Variants of an antibody Fv against a Pediococcus cyclophilin-like protein

The starting design is an antibody Fv modelled on a cyclophilin-like domain-containing protein from Pediococcus, with loops from both VH and VL resting on a patch of strands, loops and helix.

Target: MKITFNESAYLLEPEKNHTAAAIQKKFPQTLTLQRRGDIEYYAKLAFQPVTVGVTTTAQIHAGGLYYYEDWNVLSFQLQGADITPFKMIYLGELESTFVRLLRDAQSELTVKLSND

Starting design: VH: QVQLQQSGPRLVRPSQTLSLTCAISGDSITTSTAAWSWIRQSPSRGLEWLGRTRYSGSWENDYAVSVKSRITVNPDTSRNQFTLQLNSVTPEDTALYYCAREYGYYQGFDIWGQGTLVTVSS VL: QSALTQPASVSGSPGQSITISCTGTSSDSGRVLIVSWYQQHPDKAPKVLLYEVSERASGVSSRFSGSKSGNTASLTISGLQAEDQADYHCSSKGSNNEMVFGGGTKLTVL

Structure prediction before any mutation:
């Protein structure tokens, strides 16, 4: 999986789960990310990927890419947190260089998600 | 608009069970974006979170360690309400009790009930 | 596991800025203090002011702002007004799936 931002490419190895696979089937996608404090960038999906039987976690870490079903968003995590009682689906790890760029980036930005 | 309406007795004798009800209007107790909590306030301990219930395909409850042996939070989907039961009360359980909604991850308690002052006394 | 420490009281004159601190007691590697702030007038329920450190709740004046440095979160009230006289509480996620509140801060507007 490839994330393109400002003509630079960043790679992510997707988790082997049905939600990650369902999202990848809709690639390429151009997403407008919104920043929420120092916590995350997020974008609402135009489709609802399957989530039945997929492992969830309340333990969120900085640098993770997650799917939050209840809002139908991809979350690019900058901080991490224990979000109990709420839960997300882990989709994979963002490159540390990309996370560093996001920390200093603007409130709204555009990325393209694609298969390699 | 979402509102929480509390009801229940205001005087409870020591060793009895404190029971309070929180009725929800403008939202569903089964919404997966919310959790439903009880919080109390006293001069000696300030605000103290007691426990919650949340629906996400099944009911999940969490309780504060300080009251875990005595507390139950029960959802009632047919009446769109949830109850607090606190067993074996002592005068130290005298407090102003609130129900509150925890909405979405990271959002905190955005809607509070009006409060119920419960006195535990002989 | 976390306790949240607030000053018991603060005071200020109309037009001044004041800051109320909220300090956590523990920092695990990778764990971050994320707080919400509540205003409570006498005989009223608490009302959320800020969530996620700095995000204002709907209808909350921009005079209220939040920040964090290390294990301390801060609520700043600029341009103090008489109606700001209230109790202020911070809250955060604790260990063991619990929610934790600070001891509260009484703000007096002189």
């Amino acid at each position: 999986m490839k994330i393109t931002f400002n003509e630079s490419a960043y790679l992510l190895e997707p988790e082997k789960n049905h939600t990650a696979a369902a999202i990848q089937k809709k690639f390429p996608q151009t997403l407008t990310l919104q920043r929420r404090g120092d916590i995350e960038y997020y974008a609402k999906l135009a489709f609802q990927p399957v989530t039945v039987g997929v492992t969830t976690t309340a333990q969120i870490h900085a640098g993770g890419l997650y799917y939050y079903e209840d809002w139908n968003v991809l979350s690019f995590q900058l901080q991490g947190a224990d979000i109990t009682p709420f839960k997300m689906i882990y989709l994979g790890e963002l490159e540390s260089t990309f996370v560093r760029l996001l920390r200093d980036a603007q409130s709204e930005l555009t990325v393209k998600l694609s298969n390699d | 608009q979402v509102q929480l309406q509390q009801s229940g007795p205001r005087l409870v004798r020591p060793s009895q069970t404190l029971s309070l009800t929180c009725a929800i209007s403008g939202d569903s107790i089964t919404t997966s974006t919310a959790a439903w909590s009880w919080i109390r306030q006293s001069p000696s301990r300030g605000l103290e979170w007691l426990g919650r219930t949340r629906y996400s395909g099944s009911w999940e409850n969490d309780y504060a360690v300080s009251v875990k042996s005595r507390i139950t939070v029960n959802p009632d989907t047919s009446r769109n309400q949830f109850t607090l039961q606190l067993n074996s009360v002592t005068p130290e359980d005298t407090a102003l009790y609130y129900c509150a909604r925890e909405y979405g991850y990271y959002q905190g308690f955005d809607i509070w009930g009006q409060g119920t002052l419960v006195t535990v006394s002989s | 596991q976390s306790a949240l420490t607030q000053p018991a009281s603060v005071s200020g004159s109309p037009g001044q800025s004041i800051t109320i601190s909220c300090t956590g007691t523990s920092s695990d590697s990778g764990r971050v203090l994320i707080v919400s702030w509540y205003q409570q007038h006498p005989d009223k329920a608490p009302k959320v002011l800020l969530y996620e450190v700095s995000e204002r709740a709907s209808g909350v004046s921009s005079r209220f702002s939040g920040s964090k440095s290390g294990n301390t979160a801060s609520l700043t009230i600029s341009g103090l007004q008489a109606e700001d006289q209230a109790d202020y509480h911070c809250s955060s996620k604790g260990s063991n799936n619990e929610m934790v509140f600070g001891g509260g801060t009484k703000l007096t507007v002189l």

Every structure and every effect described here is a computational prediction, not a measurement. Numbering is sequential along each chain. Binder residues carry VH or VL, and all others are the target's.

In CDR-H3, VH Tyr105 lies against the target's Tyr68, Trp71, Ile83, Phe86 and Met88 and hydrogen-bonds to Glu40, while VH Tyr106 covers Arg36, Ile39, Ala81 and Ile83. Around them, salt bridges join VH Arg54 to Asp70, VH Glu60 to Lys87, VL Arg31 to Asp82 and VL Glu52 to Arg36. Each mutant is built on and compared with the baseline, meaning the best design so far.

1. Predicted affinity following VH A34Y and VH G104I turns out far lower. VH Ala34 only grazes Phe86, and VH Gly104 sits just off Tyr68, Trp71 and Phe86. The mutant cannot be placed reliably, so it is only an inference that one or both larger side chains crowd these rings.

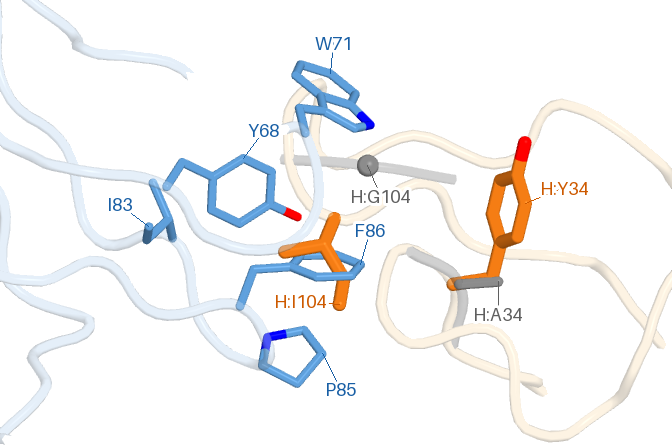
VH G104I and VH A34Y near Tyr68, Trp71 and Phe86, with old side chains gray, new ones orange and target residues blue. Each close-up shows one of several predicted models, with close polar atoms joined by dashes; the text follows the consensus of the predictions, so the two can differ.

2. Introducing VH E102D increases predicted affinity. The glutamate rests on Phe86, whereas the shorter aspartate hardly reaches it. VH Tyr103 gains contact with Trp71, and VH Tyr105 loses its packing against Glu40, Phe86 and Met88. Drawing a carboxylate back from a nonpolar ring may be what helps. This mutant becomes the baseline.

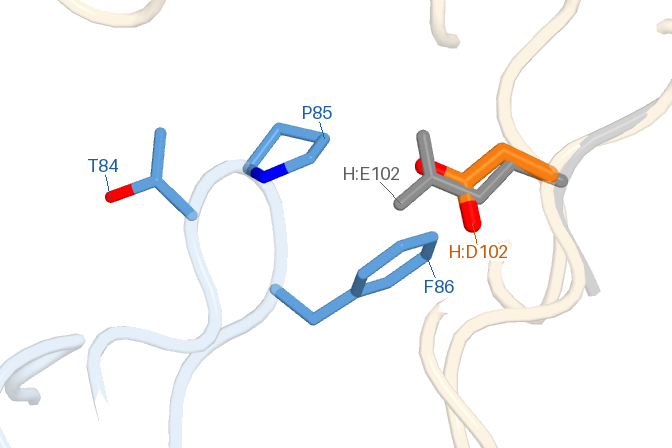
VH E102D beside the target's Thr84, Pro85 and Phe86.

3. For VH Q107G with VL E55K, the computed effect on binding is strongly unfavorable. In the baseline, VH Gln107 leans on Ile83 and VL Glu55 brushes Arg36 and Gly37. No dependable complex emerges. Glycine removes a packing side chain and lysine brings positive charge toward an arginine, so either could be responsible.

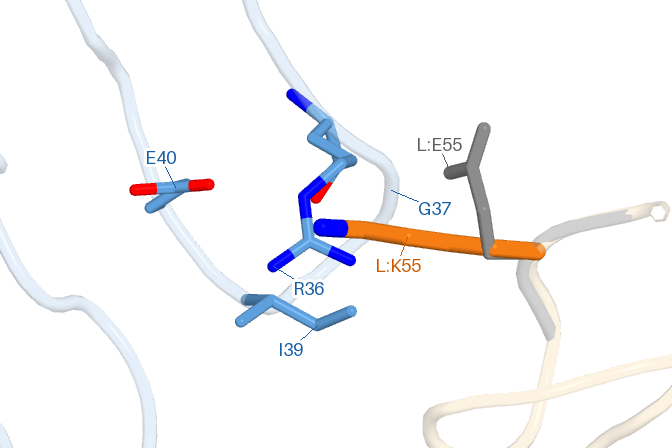
VL E55K with the target's Arg36, Gly37, Ile39 and Glu40.

4. If VH D102E and VH Y103L are introduced, the prediction is severe impairment. The first restores the starting glutamate beside Phe86, and the second replaces the ring lying on Trp71. The binding geometry becomes uncertain, and this pair alone cannot apportion the loss.

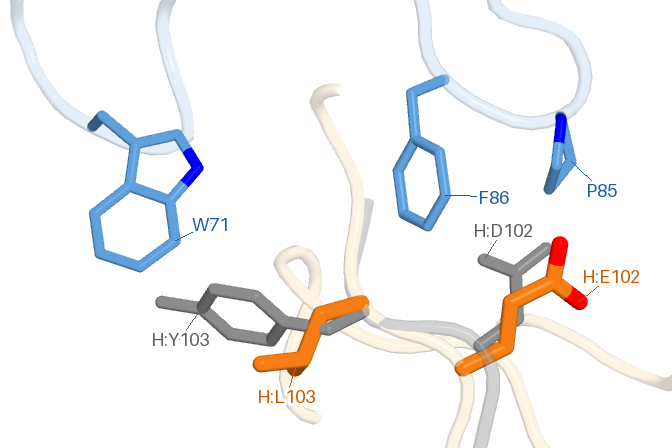
VH Y103L and VH D102E near the target's Trp71, Pro85 and Phe86.

5. In silico, VL E52Q with VL K93T should lower affinity sharply. VL Glu52 pairs with Arg36 and touches Ile39, while VL Lys93 runs along Asp82 and Ile83 to hydrogen-bond with the Thr84 backbone. The mutant has no convincing placement. Glutamine cannot form the salt bridge, and threonine is probably too short to stand in for lysine.

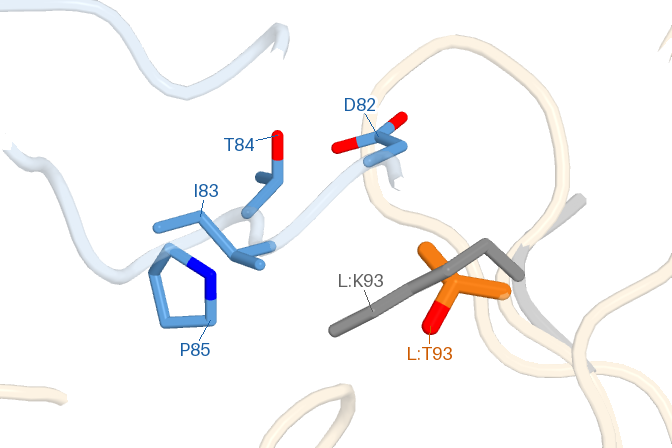
VL K93T beside the target's loop from Asp82 to Pro85.

6. Here is how VH Y103L fares alone: it is predicted to bind far worse. VH Tyr103 lies against Trp71, and with leucine there the complex is poorly defined. This replacement is therefore damaging even without the glutamate of mutant 4, perhaps because leucine's shape suits the indole or the CDR-H3 conformation poorly.

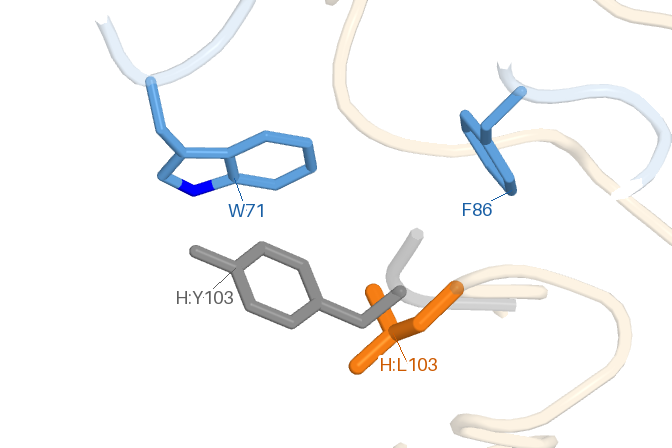
VH Y103L with the target's Trp71 and Phe86.

7. Modelled affinity following VH R54G and VH Y105L turns out much lower. VH Arg54, although close to the like-charged Lys87, bridges to Asp70, hydrogen-bonds to the Pro85 backbone and rests on Pro85 and Phe86. VH Tyr105 contacts Arg36, Tyr68 and Trp71 and hydrogen-bonds to Glu40. Neither new residue can supply those side-chain polar bonds, which may explain why no clear binding mode appears.

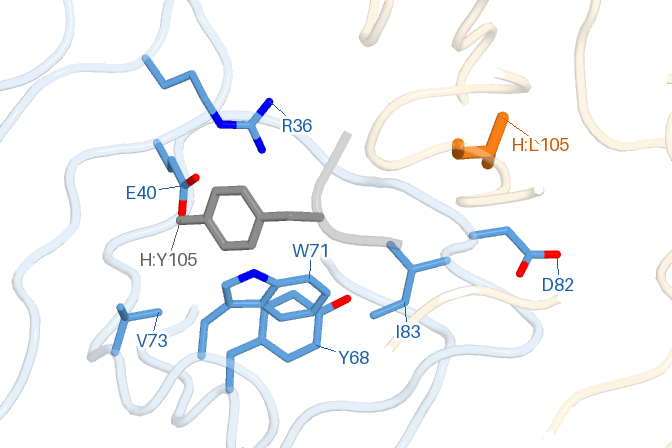
VH Y105L among the target's Arg36, Glu40, Tyr68 and Trp71.

8. Introducing VH S32R and VH G104V decreases expected affinity. Locally both look attractive: arginine turns the serine's hydrogen bond with Asp70 into a salt bridge, and valine presses on Tyr68, Trp71 and Phe86 where glycine made little contact. However, Arg36 loses both its packing with VH Tyr106 and its salt bridge with VL Glu52. The added bulk may shift the Fv away from that side.

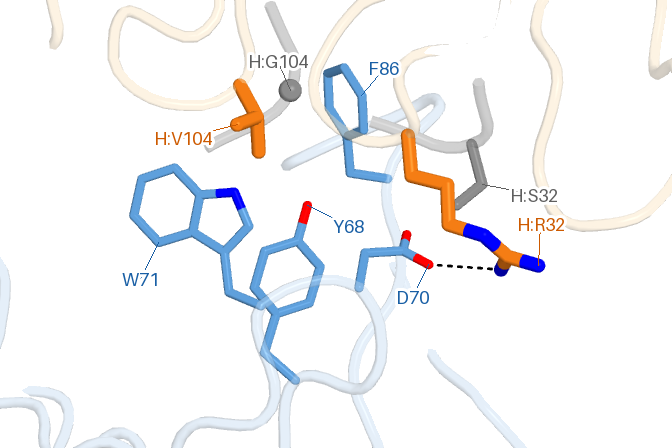
VH S32R and VH G104V with the target's Tyr68, Asp70, Trp71 and Phe86.

9. For VH R52T with VH R54T, the predicted effect is heavily unfavorable. Both CDR-H2 arginines lie on Pro85, and VH Arg54 also engages its backbone and Asp70. The mutant's position is unresolved, but short, neutral threonines presumably lack the reach and charge for this job.

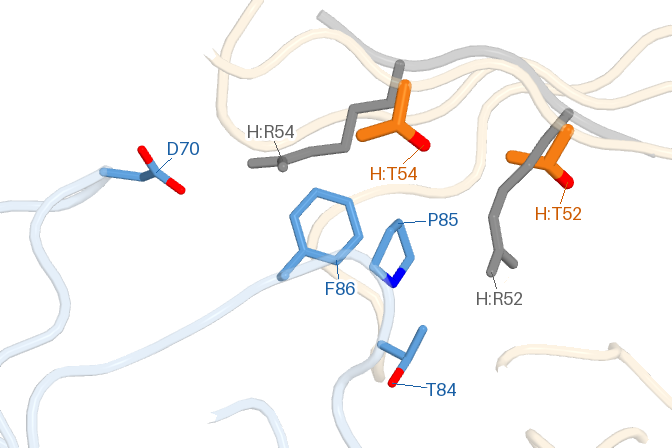
VH R54T and VH R52T near the target's Asp70, Pro85 and Phe86.

10. If VH Y103I and VL N97Q are introduced, the computed verdict is essentially no change. Isoleucine keeps the tyrosine's contact with Trp71, and glutamine keeps the asparagine's with Thr84. A ring at VH 103 is thus dispensable, at least in this pairing, though the contacts do not explain why leucine fares so differently. Neither replacement is carried forward.

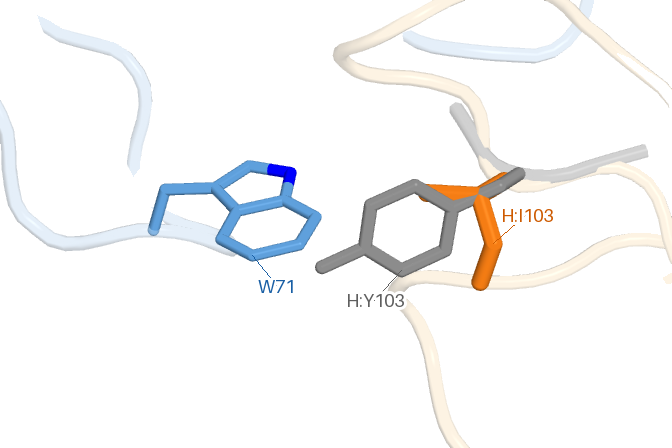
VH Y103I beside the target's Trp71.

11. In silico, VH A34N with VH Y105R should lower affinity. Asparagine, like alanine, only skims Phe86. Arginine converts the tyrosine's hydrogen bond with Glu40 into a salt bridge and lies along Tyr68, Ile83, Phe86 and Met88, but gives up Arg36 and Trp71. Burying a charge in such nonpolar surroundings may be costly, although the asparagine could also contribute.

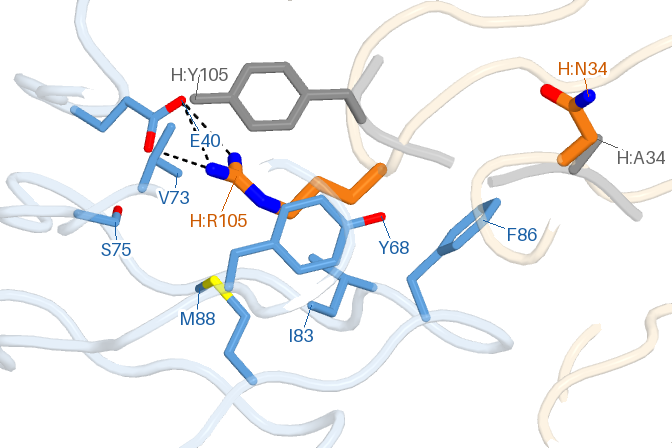
VH Y105R and VH A34N with the target's Glu40, Tyr68, Ile83, Phe86 and Met88.

12. As for the VH A34R mutant, it is expected to bind much worse. A long, charged side chain replaces a methyl group at the edge of Phe86, and no trustworthy complex results. Tyrosine and asparagine here also appear in losing mutants, so the simplest reading is that the position has little room.

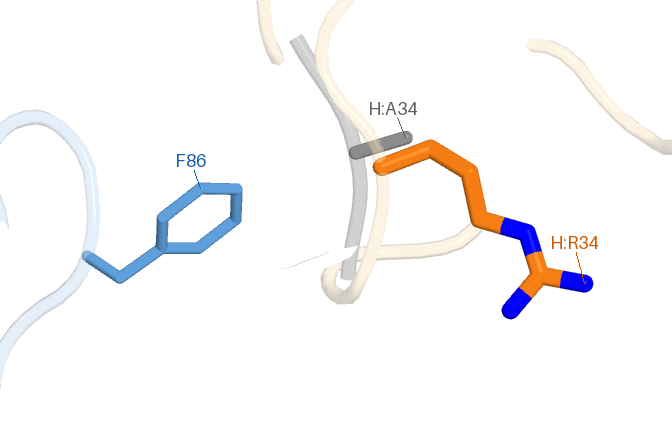
VH A34R next to the target's Phe86.

13. Computed affinity following VH T33P and VL N97G turns out far lower. VH Thr33 sits against Asp70 and Trp71, and VL Asn97 against Thr84. Proline could distort CDR-H1, and glycine removes a contacting side chain, but this mutant gives no reliable structure and does not separate the two.

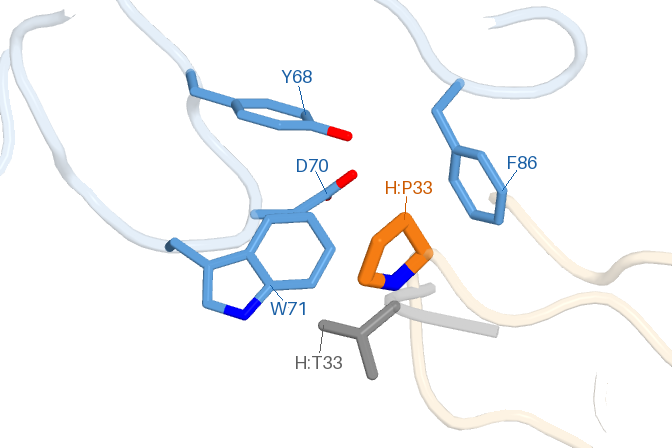
VH T33P near the target's Tyr68, Asp70, Trp71 and Phe86.

14. Introducing VH R52W and VH E60D greatly decreases predicted affinity. In the baseline, VH Arg52 rests on Pro85 and VH Glu60 pairs with Lys87, while the mutant's contacts are uncertain. Tryptophan may be too broad for the arginine's space, and aspartate may fall short of the lysine.

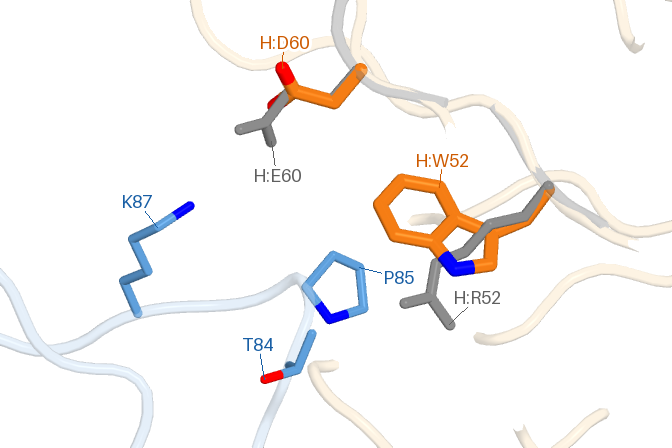
VH E60D and VH R52W with the target's Thr84, Pro85 and Lys87.

15. For VH G104Y with VH Y106Q, the modelled effect is very unfavorable. VH Gly104 lies just within reach of Tyr68 and Phe86, and VH Tyr106 leans on Arg36. The Fv finds no settled position. Crowding at VH 104 would fit mutants 1 and 8 too, but that position never changes alone, and losing the ring on Arg36 may matter as much.

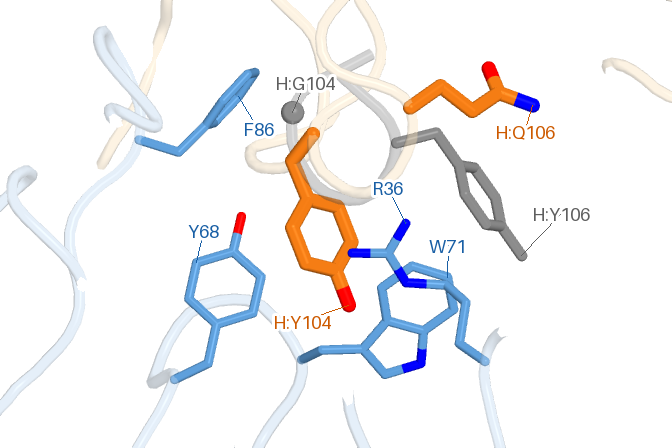
VH G104Y and VH Y106Q among the target's Arg36, Tyr68, Trp71 and Phe86.

16. If VL V32G and VL N97G are introduced, the prediction is a large improvement. Neither valine nor glycine at VL 32 holds a consistent contact here, and VL Gly97 keeps only a trace of the asparagine's contact with Thr84. The gains lie elsewhere: VL Arg31 settles onto Gly80 and Ala81, and VH Tyr105 onto Glu40, although VH Tyr106 leaves Arg36. The glycines may let the VL loops seat better. Both enter the baseline, and the result suggests that proline is the main problem in mutant 13.

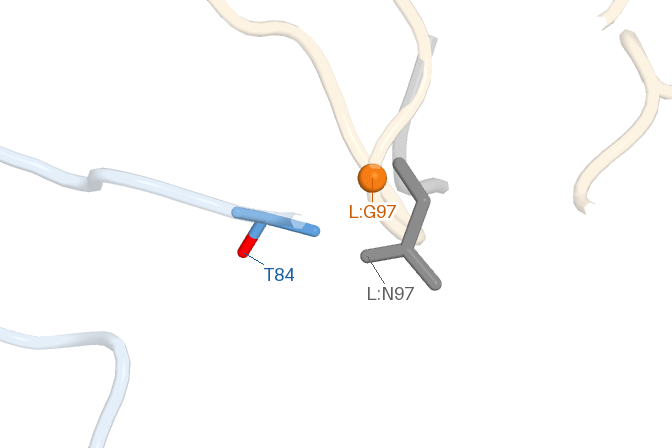
VL N97G beside the target's Thr84.

17. In silico, VH S56K with VH D102I should raise affinity. The serine has no stable partner, whereas lysine forms salt bridges with Glu69 and Asp70. Isoleucine puts a nonpolar surface on Phe86, which aspartate scarcely reaches. VH Tyr105 regains Ile83 and Met88 while losing its packing and backbone hydrogen bond with Arg36, and VH Tyr106 returns to that arginine. The bridge from VH Glu60 to Lys87 is lost. Either replacement could account for the gain, and both are kept.

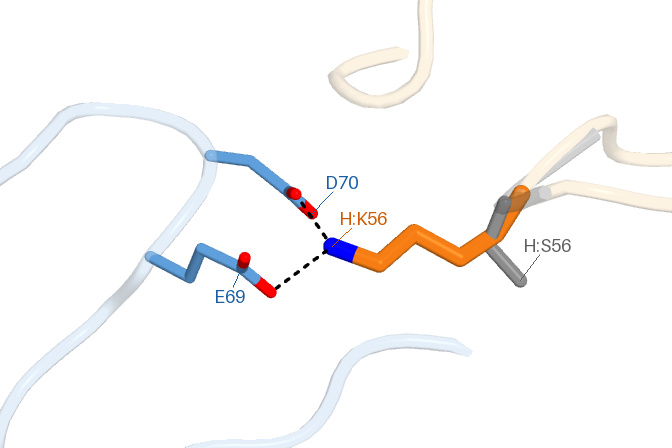
VH S56K with the target's Glu69 and Asp70.

Mutant 17 is the best of the series, with a confidently modelled interface and predicted binding far better than the start's. It differs from the start by VH S56K, VH E102I, VL V32G and VL N97G.

Final design: VH: QVQLQQSGPRLVRPSQTLSLTCAISGDSITTSTAAWSWIRQSPSRGLEWLGRTRYKGSWENDYAVSVKSRITVNPDTSRNQFTLQLNSVTPEDTALYYCARIYGYYQGFDIWGQGTLVTVSS VL: QSALTQPASVSGSPGQSITISCTGTSSDSGRGLIVSWYQQHPDKAPKVLLYEVSERASGVSSRFSGSKSGNTASLTISGLQAEDQADYHCSSKGSNGEMVFGGGTKLTVL

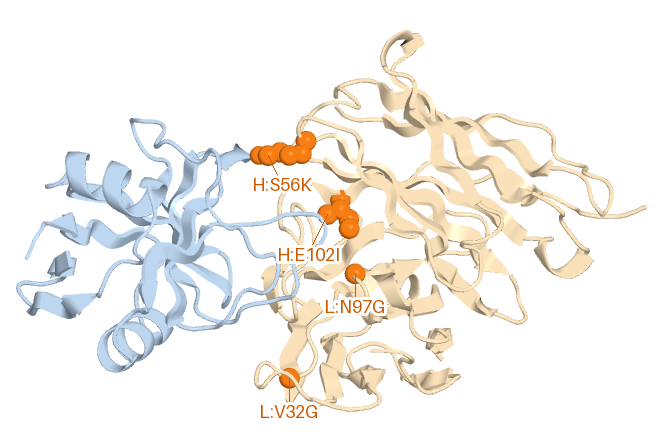
The whole final complex, with the target pale blue, the binder pale orange and side chains that differ from the start as orange spheres.

The predictions favor a largely nonpolar CDR-H3 against this target's aromatic patch. VH Tyr105 offers a ring to Tyr68, Trp71, Ile83 and Met88 and a hydrogen bond to Glu40. Beside it, VH Ile102 covers Phe86, VH Tyr106 meets Arg36 and Trp71, and VH 103 meets Trp71 with tyrosine or possibly isoleucine.

Around that patch they favor long side chains of complementary charge: VH Arg54 and VH Lys56 at the acidic helix bearing Glu69 and Asp70, and VL Glu52 and VL Glu55 at Arg36. VH Arg52 and VL Lys93 reach the loop from Asp82 to Pro85, and glycines at VL 32 and VL 97 are favored as a pair.

The clearest things to avoid are arginine at VH 34 and leucine at VH 103, each predicted to be very harmful alone. On the weaker evidence of paired replacements, the predictions also disfavor bulk at VH 104, proline at VH 33, replacing VH Tyr105, and shortening or neutralizing the charged residues around the rim.